The target is a PD-(D/E)XK endonuclease-like domain-containing protein from Pseudomonadota.

Target sequence: MVNVAPWSFSKIKSFEQCPKQFYHEKILKEYPFVPTQATIYGNAFHKAAELYIKDGTALPDEFQFAQEFLDKLADKRGVKFCERKMGITEDLKACGFYDKRVWFRGIADLLIVDVLGDVAWIVDYKTSKSSKHADKGQLELMALAAFAHFPEIKKVRAGLVFVLVNDLVNHTYTEHDKGDLWEKWIGKFNNMKEAAGADTWNARPNGLCRRHCPVVECIHNGANA
Starting binder sequence: MEKKERVIITKEQFELVRKKQPEIVNDPENLRKFKEAKGDEVNIALTEEQAIKLLKLFKKHGY

Here is the predicted structure of the unmutated complex.
């Protein structure tokens, strides 16, 4: 029986995009990750932003466009956590990221906990060239993790910041949102768990099949057109 | 083994912790980071439990 925990936002997104591709890439691991120019650029930006906020390390020339934005984040009131790793157990309690009981994992690019305001700020940097299909699900899960890890906060203000196009996709979550959000995400995880239990990984044709899906044996793959 | 993470606070907050609950930050690395910090903030290493205690202390004292 295939175990699909611990899971993350990206794991659920991958499964929902195409269970067959998810199976071949994440379960069978037949197609190792190959960095692209976009992923290399994104990782470099995240590291530069982390070091700048954490240590004041000067931004590389290519990322100096983000200086003013990162300065505004650095000036926010609260205790700052860069690259904050958060685990959640199956009974929805906070745990260590590498705890043997971990069921869900999330990483916040920047988390600021303002205990005087009973609020946490979550920022996720996006280096994509468009915000058109931003998915707030990432913010929902990070808010749920923050509420579990910092029980004194009553509100999470979370944002996806698209640094190349100066756009913000955000939402404010309260502690009263937790029940509905956990019901939603537990449902999504259970769909993946049920597919694993039935050993059934259906193809879901999508825009990636033509040029991006590595599963060449799939009838929908562009190699078989 | 308990993992530590980097946490950023103000120097004023650091001094409050040293006065009220010094065991949170009294290790040599954190004391060195405080001495070496050039701006108003210091980057310290704390376990998750230490960070929670620090946040509770700040709320209690209005920091």
């Amino acid at each position: 029986m295939v175990n699909v925990a611990p899971w993350s936002f990206s794991k659920i997104k991958s499964f929902e995009q195409c269970p067959k591709q998810f199976y071949h890439e994440k379960i069978l691991k037949e197609y190792p990750f190959v960095p692209t120019q976009a992923t290399i650029y994104g990782n470099a930006f995240h590291k530069a932003a982390e070091l700048y906020i954490k240590d004041g390390t000067a931004l590389p020339d290519e990322f100096q466009f983000a200086q003013e934005f990162l300065d505004k984040l650095a000036d926010k009131r609260g205790v700052k956590f860069c690259e904050r790793k958060m685990g959640i157990t199956e009974d929805l309690k906070a745990c260590g990221f590498y705890d043997k009981r971990v069921w869900f994992r999330g990483i916040a690019d920047l988390l600021i906990v303002d205990v005087l305001g009973d609020v946490a700020w979550i920022v996720d940097y996006k280096t994509s060239k468009s915000s058109k299909h931003a998915d707030k699900g990432q913010l929902e899960l990070m808010a749920l993790a923050a509420f579990a890890h910092f029980p004194e906060i009553k509100k999470v203000r979370a944002g996806l910041v698209f640094v190349l196009v100066n756009d913000l996709v955000n939402h404010t979550y309260t502690e009263h949102d937790k029940g509905d959000l956990w019901e939603k995400w537990i449902g999504k995880f259970n769909n993946m768990k049920e597919a694993a239990g039935a050993d059934t990984w259906n193809a879901r044709p999508n825009g990636l099949c033509r040029r991006h899906c590595p599963v060449v044996e799939c009838i929908h793959n562009g190699a078989n057109a | 083994m308990e993992k530590k993470e980097r946490v950023i606070i103000t120097k004023e907050q650091f001094e409050l912790v040293r006065k009220k609950q010094p065991e949170i930050v009294n290790d040599p690395e954190n004391l060195r980071k405080f001495k070496e910090a050039k701006g108003d903030e210091v980057n310290i290493a704390l376990t998750e439990e230490q960070a929670i205690k620090l946040l509770k202390l700040f709320k209690k004292h209005g920091y």

The structures and rankings reported here are a prediction model's view of the interface, not laboratory results.

Entry V7I, predicted effect: unfavorable for binding. The loss was plain, and the starting design remained the parent sequence, meaning the best design so far. Val7 sat on the binder's first strand, where it packed against Phe81 of the target. Isoleucine is also apolar but one carbon larger, and the model gave it no reliable placement. The extra bulk may have been hard to fit beside Phe81, though without a trusted pose this remains an inference.

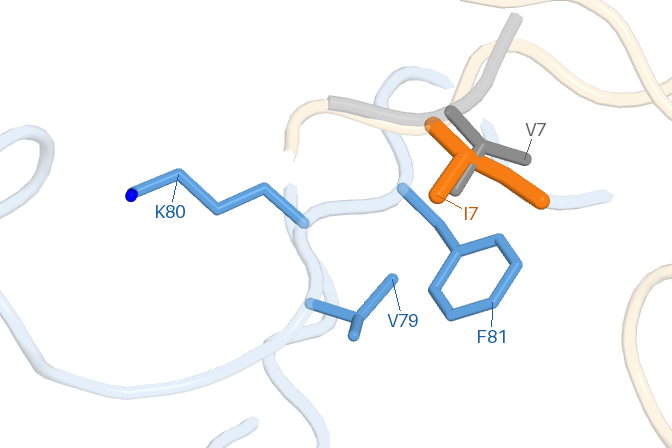
This close-up shows V7I laid onto the parent design's pose, with the old side chain in gray, the new one in orange and target residues Val79, Lys80 and Phe81 in blue. Throughout, dashed lines are the polar contacts of just the one model drawn; a bond that most other predictions lack is treated as absent in the text.

Against the parent sequence, Q13M/E36N/N43S/G62P was predicted to win on binding, and by a large margin. All four substitutions were carried forward. On the binder's first helix, Met13 gained a contact with target Gly78 where Gln13 had no steady one. In the end loop, Pro62 packed against target Leu116, which Gly62 had only grazed. Ser43, on the second strand, kept the contact that Asn43 had made with target Lys54 and added a side-chain hydrogen bond to that residue's backbone. Position 36, on the third helix, touched nothing steadily before or after. Elsewhere, binder Arg6 formed a salt bridge with target Asp55, and binder Lys59 a hydrogen bond to the backbone of target Val115. Two of the new side chains offered more apolar surface, which may have helped, but the four were not separated.

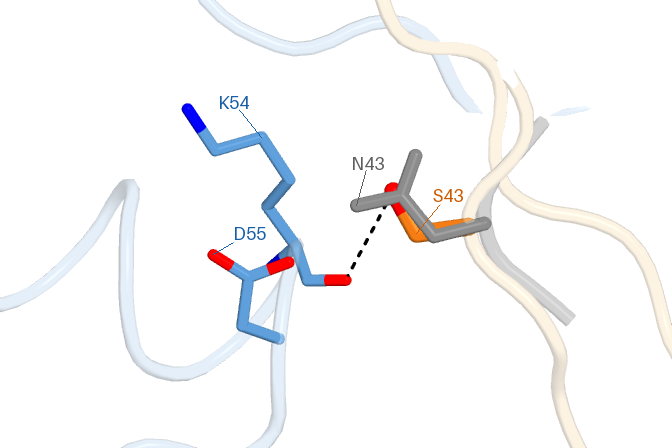
This close-up shows N43S with target residues Lys54 and Asp55.

The A45P variant's predicted engagement with the target remained about the same, and the parent sequence was kept. Ala45 lay on the binder's second strand and had no steady contact with the target; neither did Pro45. The simplest inference is that this side chain did not take part in the interface, so its identity mattered little to the predicted binding.

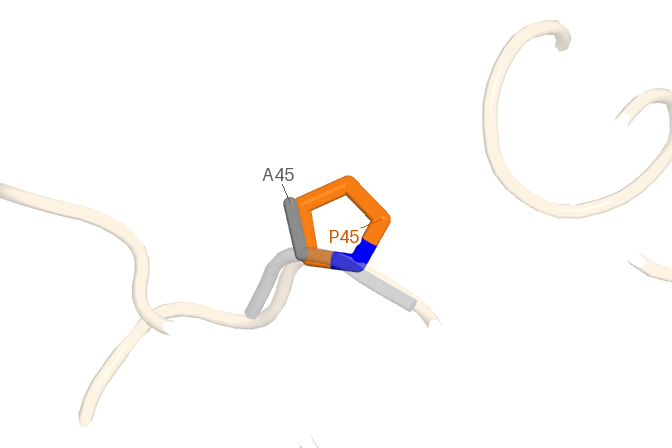
This close-up shows A45P, with no target residue near enough to be drawn.

The next design, I9E/L55I, was predicted to worsen binding greatly, and it was not carried forward. Ile9, on the first strand, had packed against target Val79. Leu55, on the binder's last helix, had covered Val79, Val113, Val115 and Phe150 of the target. Neither replacement received a trustworthy position. Glutamate places a negative charge where an apolar side chain had met a valine, a likely source of trouble, but the pair was tested together and the share of each is unknown.

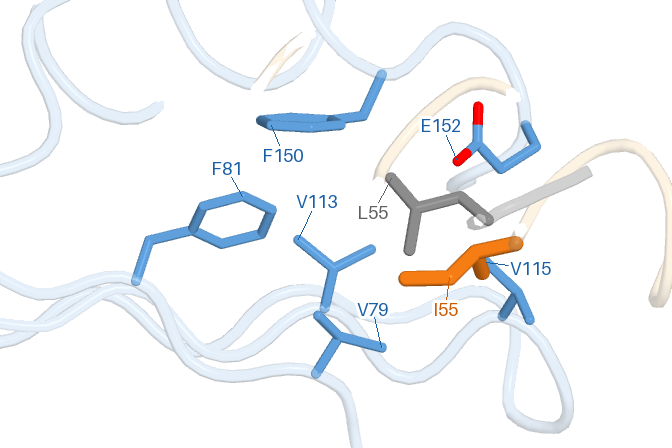
This close-up shows L55I laid onto the parent design's pose, with target residues Val79, Phe81, Val113, Val115, Phe150 and Glu152.

Benchmarked against the parent sequence, the I9L variant ranked far lower for predicted binding, so Ile9 stayed. Here the substitution stood alone. Leu9 still packed against target Val79, as Ile9 had. Other contacts shifted: binder Met13 reached Val79 and binder Phe34 reached target Lys54 and Asp55, while the salt bridge from binder Arg6 to Asp55 and the contact between binder Ser43 and Lys54 disappeared. Leucine and isoleucine are equal in size and differ only in branching, so shape may have mattered, but these mixed changes do not explain so large a fall.

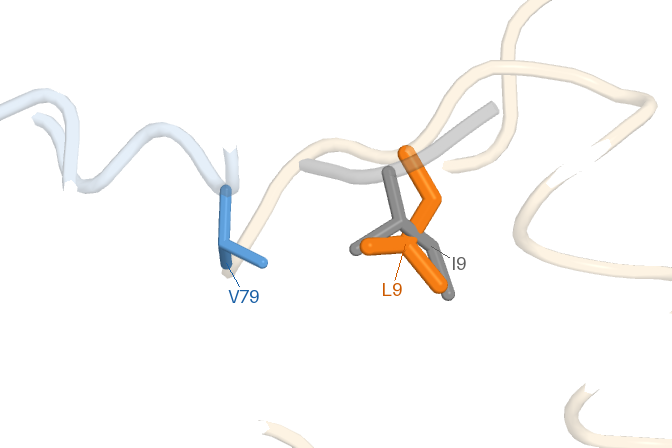
This close-up shows I9L with target residue Val79.

Entry K3V/E41K/A51K/L55V, predicted effect: strongly unfavorable for binding. The parent sequence was retained. Lys3, in the loop at the start of the binder, had only grazed target Tyr98. Glu41, on the second strand, had formed a salt bridge with target Lys80. Ala51 and Leu55, both on the last helix, had packed against Phe81 and against the Val79, Val113, Val115 and Phe150 cluster, respectively. None of the four new side chains was placed with confidence. E41K set a positive charge where a negative one had paired with a lysine, which probably counted against the design, though no single substitution can be held responsible.

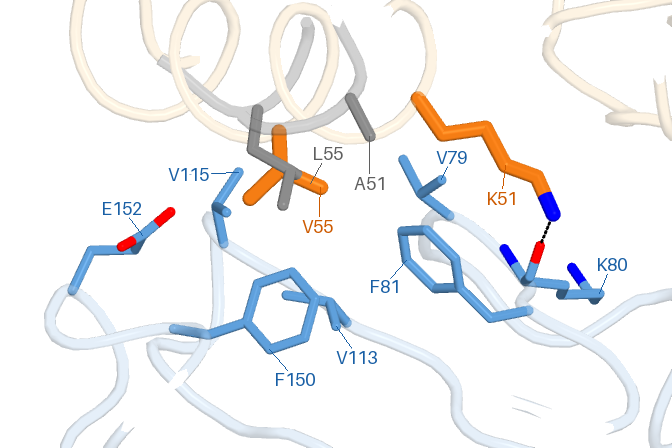
This close-up shows L55V and A51K with target residues Val79, Lys80, Phe81, Val113, Val115, Phe150 and Glu152.

Against the parent sequence, R6K/V7L/E48Q/L55F was predicted to lose on binding by a wide margin, and none of it was kept. Arg6 had lain near target Lys54, a like charge, while pairing with Asp55. Val7 had packed against target Phe81, Glu48 on the last helix had formed a salt bridge with target Arg84, and Leu55 had covered the valines and Phe150. The model could not settle any of the replacements. Glutamine carries no charge and so could not keep the salt bridge to Arg84, a plausible contribution to a result that belongs to all four substitutions.

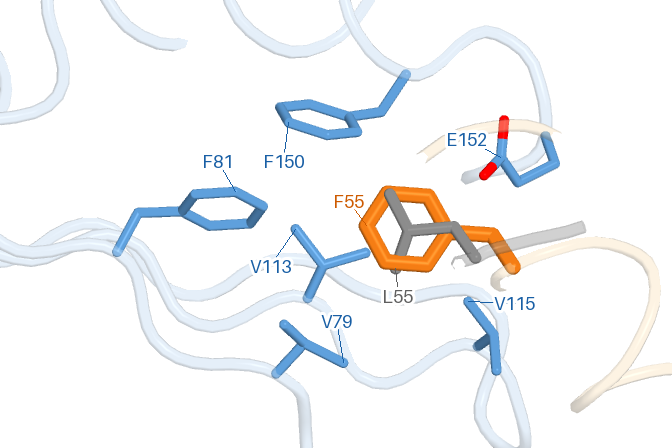
This close-up shows L55F with target residues Val79, Phe81, Val113, Val115, Phe150 and Glu152.

The I24L variant's engagement with the target was predicted to intensify. The gain was plain, and Leu24 entered the parent sequence. Position 24 lay on the binder's second helix, and neither the old side chain nor the new one made a steady contact with the target. The contacts therefore do not explain the improvement. An indirect effect through the binder's own packing is possible, but nothing in the interface shows it.

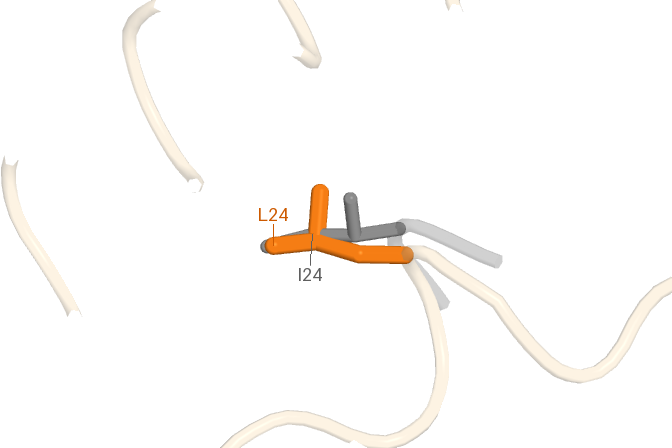
This close-up shows I24L, with no target residue near enough to be drawn.

The design L55F/F58L was predicted to worsen binding greatly, and the parent sequence stood. Both positions lay on the last helix. Leu55 had packed against Val79, Val113, Val115 and Phe150 of the target, and Phe58 against Val79. The substitutions exchanged the sizes of the two side chains, leaving the larger at 55 and the smaller at 58, and neither was confidently placed. The apolar character was unchanged, so a mismatch of size or shape is the likelier reason, shared between two untested halves.

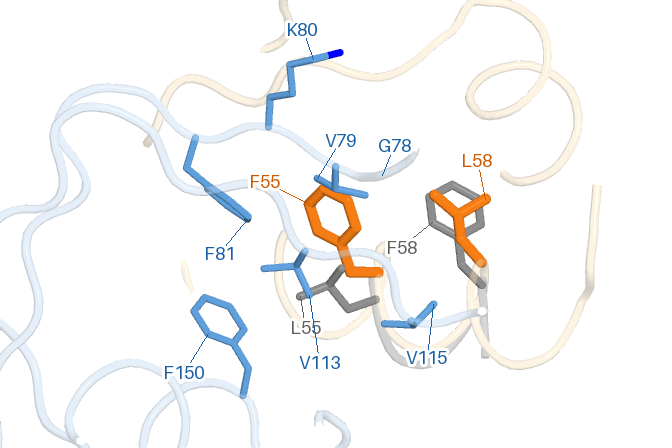
This close-up shows L55F and F58L laid onto the parent design's pose, with target residues Gly78, Val79, Lys80, Phe81, Val113, Val115 and Phe150.

Benchmarked against the parent sequence, the E41R/A51R variant ranked higher for predicted binding, a plain gain, and both arginines were carried forward. Glu41 gave up its salt bridge with target Lys80. In its place, the side chain of Arg41 hydrogen-bonded to the backbone of target Tyr52 and Ile53 and packed against Ala74. Arg51 kept the contact that Ala51 had made with target Phe81 and added one with Phe150, despite lying close to the like charge of Arg84. Binder Arg6 lost its salt bridge with Asp55 along with its proximity to Lys54, and binder Met13 lost Gly78. The length of arginine probably allowed the new contacts, but the two substitutions were not tested apart.

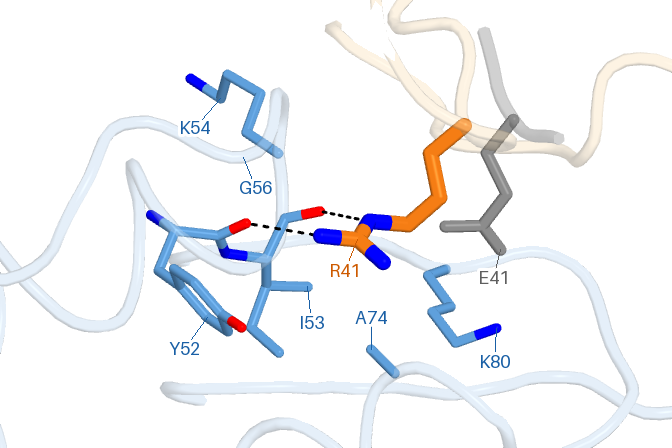
This close-up shows E41R with target residues Tyr52, Ile53, Lys54, Gly56, Ala74 and Lys80.

Entry R41V/F58L, predicted effect: unfavorable for binding. The loss was plain, and the parent sequence was kept. Val41 had no steady contact with the target, whereas Arg41 had held the backbone of Tyr52 and Ile53 and packed against Ala74. Leu58 only brushed Val79, Val115 and Leu116, where Phe58 had packed firmly against Val79. Binder Pro62 and Tyr63 also lost their contacts with Leu116 and Gly78, while binder Met13 regained Gly78 and Phe34 reached Lys54 and Asp55. Valine's side chain cannot form hydrogen bonds, which fits the loss at position 41, but the decline cannot be divided between the two substitutions.

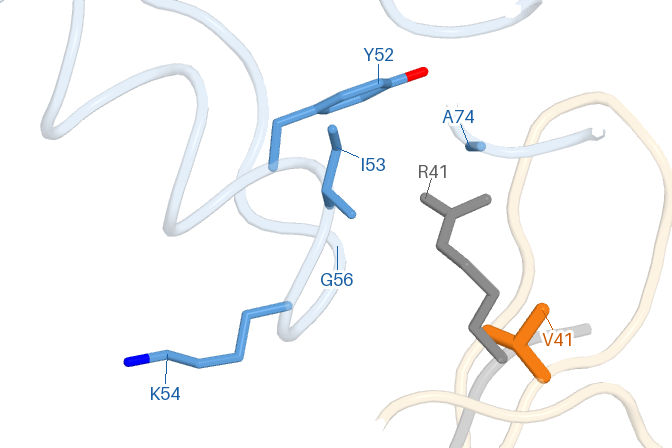
This close-up shows R41V with target residues Tyr52, Ile53, Lys54, Gly56 and Ala74.

Against the parent sequence, L54I/K59F was predicted to lose heavily on binding, and it was dropped. Leu54, on the last helix, had packed against target Val79. Lys59, further along that helix, had packed against target Val115, hydrogen-bonded to its backbone and formed a salt bridge with Asp118. Neither new side chain had a dependable pose. Phenylalanine has no charge to offer Asp118, which probably hurt, although L54I may also have contributed.

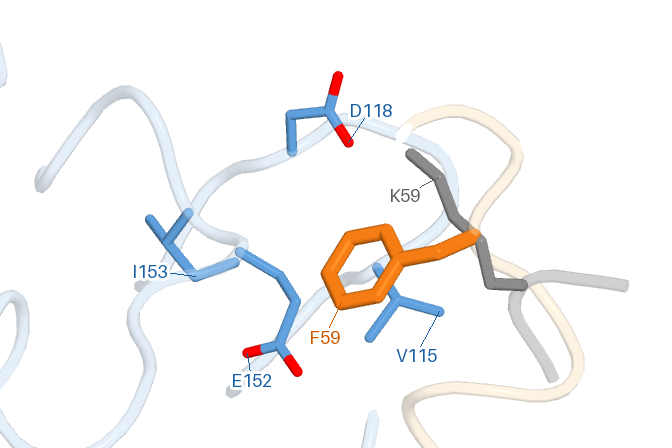
This close-up shows K59F with target residues Val115, Asp118, Glu152 and Ile153.

The I8L/M13Q/F58V/P62A variant's engagement with the target was predicted to fade severely, and the parent sequence remained in place. Ile8, on the first strand, had packed against target Lys54 and Lys80 and shared a backbone-to-backbone hydrogen bond with Lys80. Met13 had barely met Gly78 and Val79, Phe58 had packed against Val79, and Pro62 against Leu116. All four replacements lacked a reliable position. Valine and alanine are smaller than the residues they replaced, so lost apolar surface is a reasonable inference, but the blame cannot be apportioned.

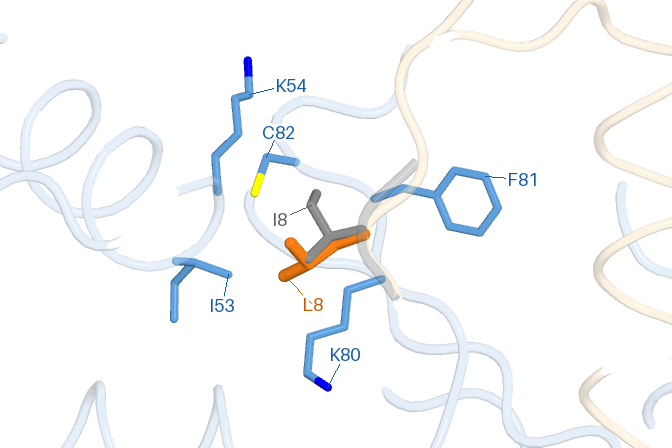
This close-up shows I8L laid onto the parent design's pose, with target residues Ile53, Lys54, Lys80, Phe81 and Cys82.

The design E5D/S43Y was predicted to worsen binding greatly, and it was set aside. Glu5, on the first strand, had formed a salt bridge with target Arg84 and packed against both Phe81 and Arg84. Asp5 kept the salt bridge but lost the packing, as might be expected of a shorter side chain. Tyr43 packed against target Lys54, which Ser43 had scarcely met, and binder Ile8 gained Ile53, while binder Arg41 lost Ala74. Because the substitutions came together, the decline cannot be assigned to position 5 alone.

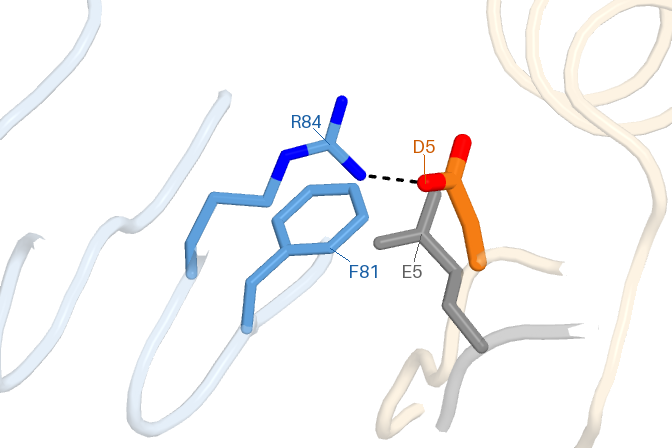
This close-up shows E5D with target residues Phe81 and Arg84.

Benchmarked against the parent sequence, the E5R/Y63G variant ranked far lower for predicted binding, and the parent sequence was unchanged. Glu5 had paired with target Arg84 and packed against it and Phe81. Tyr63, at the binder's end, had packed against target Arg77, Gly78 and Leu116 and hydrogen-bonded to Asp114. Neither replacement was placed confidently. Arginine at position 5 would meet the like charge of Arg84, a probable penalty, while glycine at 63 removed the whole tyrosine side chain; the two effects were not separated.

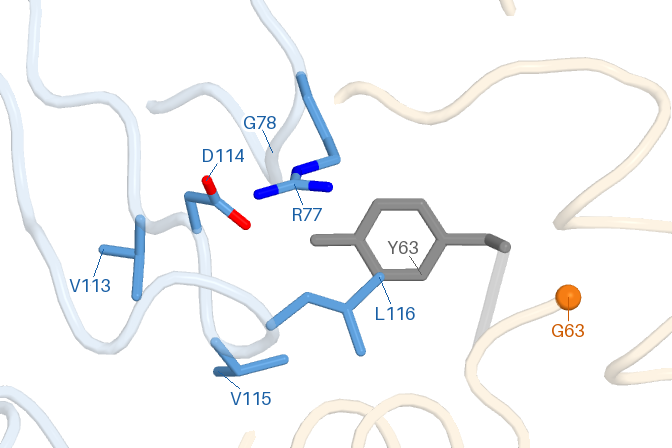
This close-up shows Y63G with target residues Arg77, Gly78, Val113, Asp114, Val115 and Leu116.

Entry E5W/V7D, predicted effect: strongly unfavorable for binding. Neither substitution was retained. Glu5 had offered its charge to target Arg84, and Val7 had packed against target Val79 and Phe81. The model gave no trustworthy pose for Trp5 or Asp7. Together the substitutions removed a negative charge beside an arginine and placed one beside apolar residues, a poor match in both places, though their separate effects are unknown.

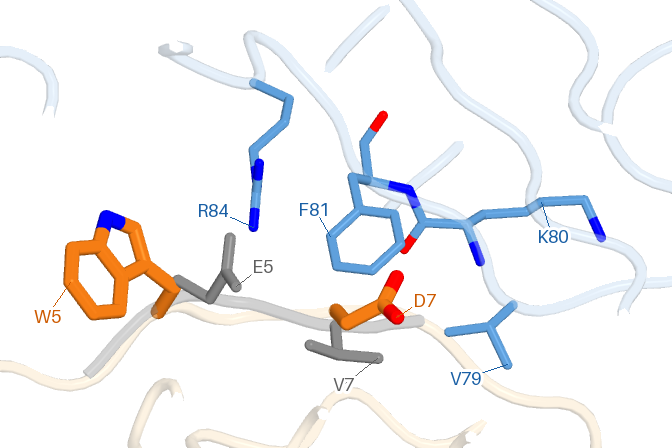
This close-up shows V7D and E5W laid onto the parent design's pose, with target residues Val79, Lys80, Phe81 and Arg84.

Against the parent sequence, I8Q/P62R was predicted to lose on binding, by a plain margin, and the parent sequence was kept. Gln8 preserved the backbone-to-backbone hydrogen bond with target Lys80 and the packing against it, and its side chain added hydrogen bonds to Lys80 and to the backbone of Ala74. It lost the contact with Lys54. Arg62 still packed against target Leu116, hydrogen-bonded to its backbone and gained a salt bridge with Asp118. Binder Leu55, however, lost Val113, and binder Arg41 exchanged its backbone hydrogen bonds to Tyr52 and Ile53 for one to Tyr52 outside the backbone. The added polar contacts did not bring a better prediction, and the contacts do not clearly show why.

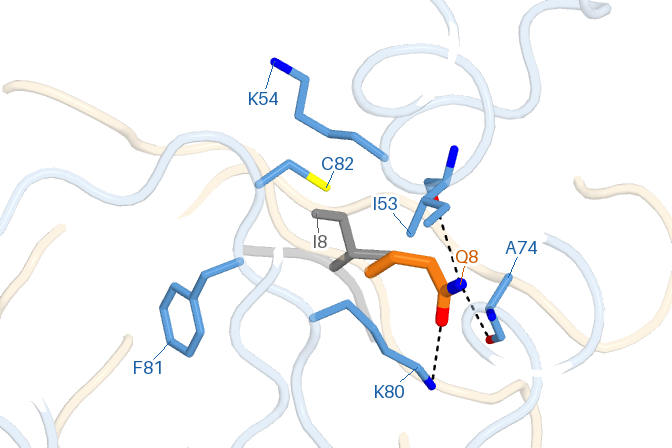
This close-up shows I8Q with target residues Ile53, Lys54, Ala74, Lys80, Phe81 and Cys82.

The L24I variant's predicted engagement with the target remained about the same, so Leu24 stayed. This substitution restored the starting residue on the second helix. As before, position 24 had no steady contact with the target, although binder Pro62 lost its contact with Leu116. Going back to isoleucine did not clearly undo the earlier gain from leucine, which suggests that the preference at this position was weak or depended on the rest of the sequence.

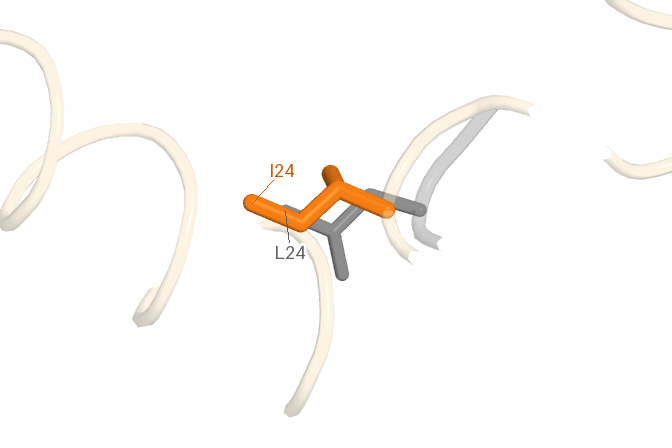
This close-up shows L24I, with no target residue near enough to be drawn.

The best design overall was therefore the parent sequence that had taken in E41R/A51R, on top of Q13M/E36N/N43S/G62P and I24L. It was predicted to bind far better than the starting design, with a confidently modelled interface.

Final binder sequence: MEKKERVIITKEMFELVRKKQPELVNDPENLRKFKNAKGDRVSIALTEEQRIKLLKLFKKHPY

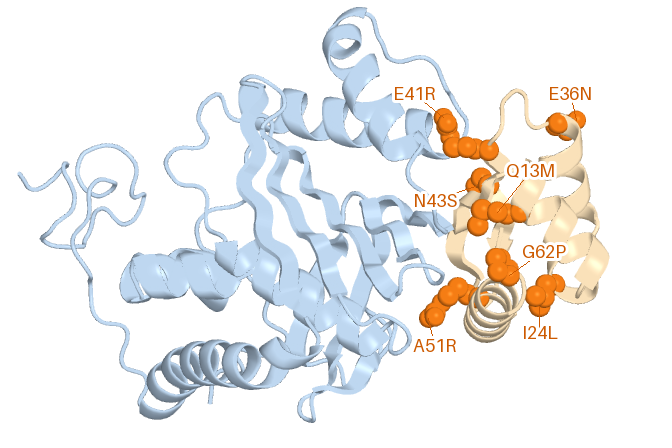
The whole final complex is shown with the target in pale blue, the binder in pale orange and the side chains that differ from the start as orange spheres.

Taken together, the predictions favored a binder that met this target with its first strand and last helix, supported by the second strand and the end loop. On the first strand, they favored compact, branched apolar side chains at Val7 and Ile9, facing Val79 and Phe81. V7I and I9L each lost when tested alone, so even conservative changes there carried predicted risk. Ile8 was also best left in place, though its replacements were tried only in company. Glu5 suited Arg84 through its charge and Phe81 through its length; aspartate, arginine and tryptophan all appeared in losing designs, each with a second substitution.

On the last helix, the predictions favored leucine at 54 and 55 and phenylalanine at 58 against the target's valines and Phe150. Isoleucine, valine and phenylalanine at 55 all accompanied large losses, but never alone. Lys59 suited Asp118 and the backbone of Val115, and an uncharged replacement was unpromising. Tyr63 and Pro62 covered the area around Leu116, and removing the tyrosine side chain coincided with a large loss.

Arginine at 41 and 51 was favored as a pair, even near Lys80 and Arg84, so positive charge was not excluded from this region. Lysine at both positions appeared in a losing design, but alongside other substitutions. Positions 24 and 45, which did not touch the target, seemed more tolerant. Overall, the predictions advise keeping the apolar core closely matched in shape, keeping charges out of it, placing acids opposite Arg84 and bases opposite Asp118, and not assuming that additional polar contacts will improve binding.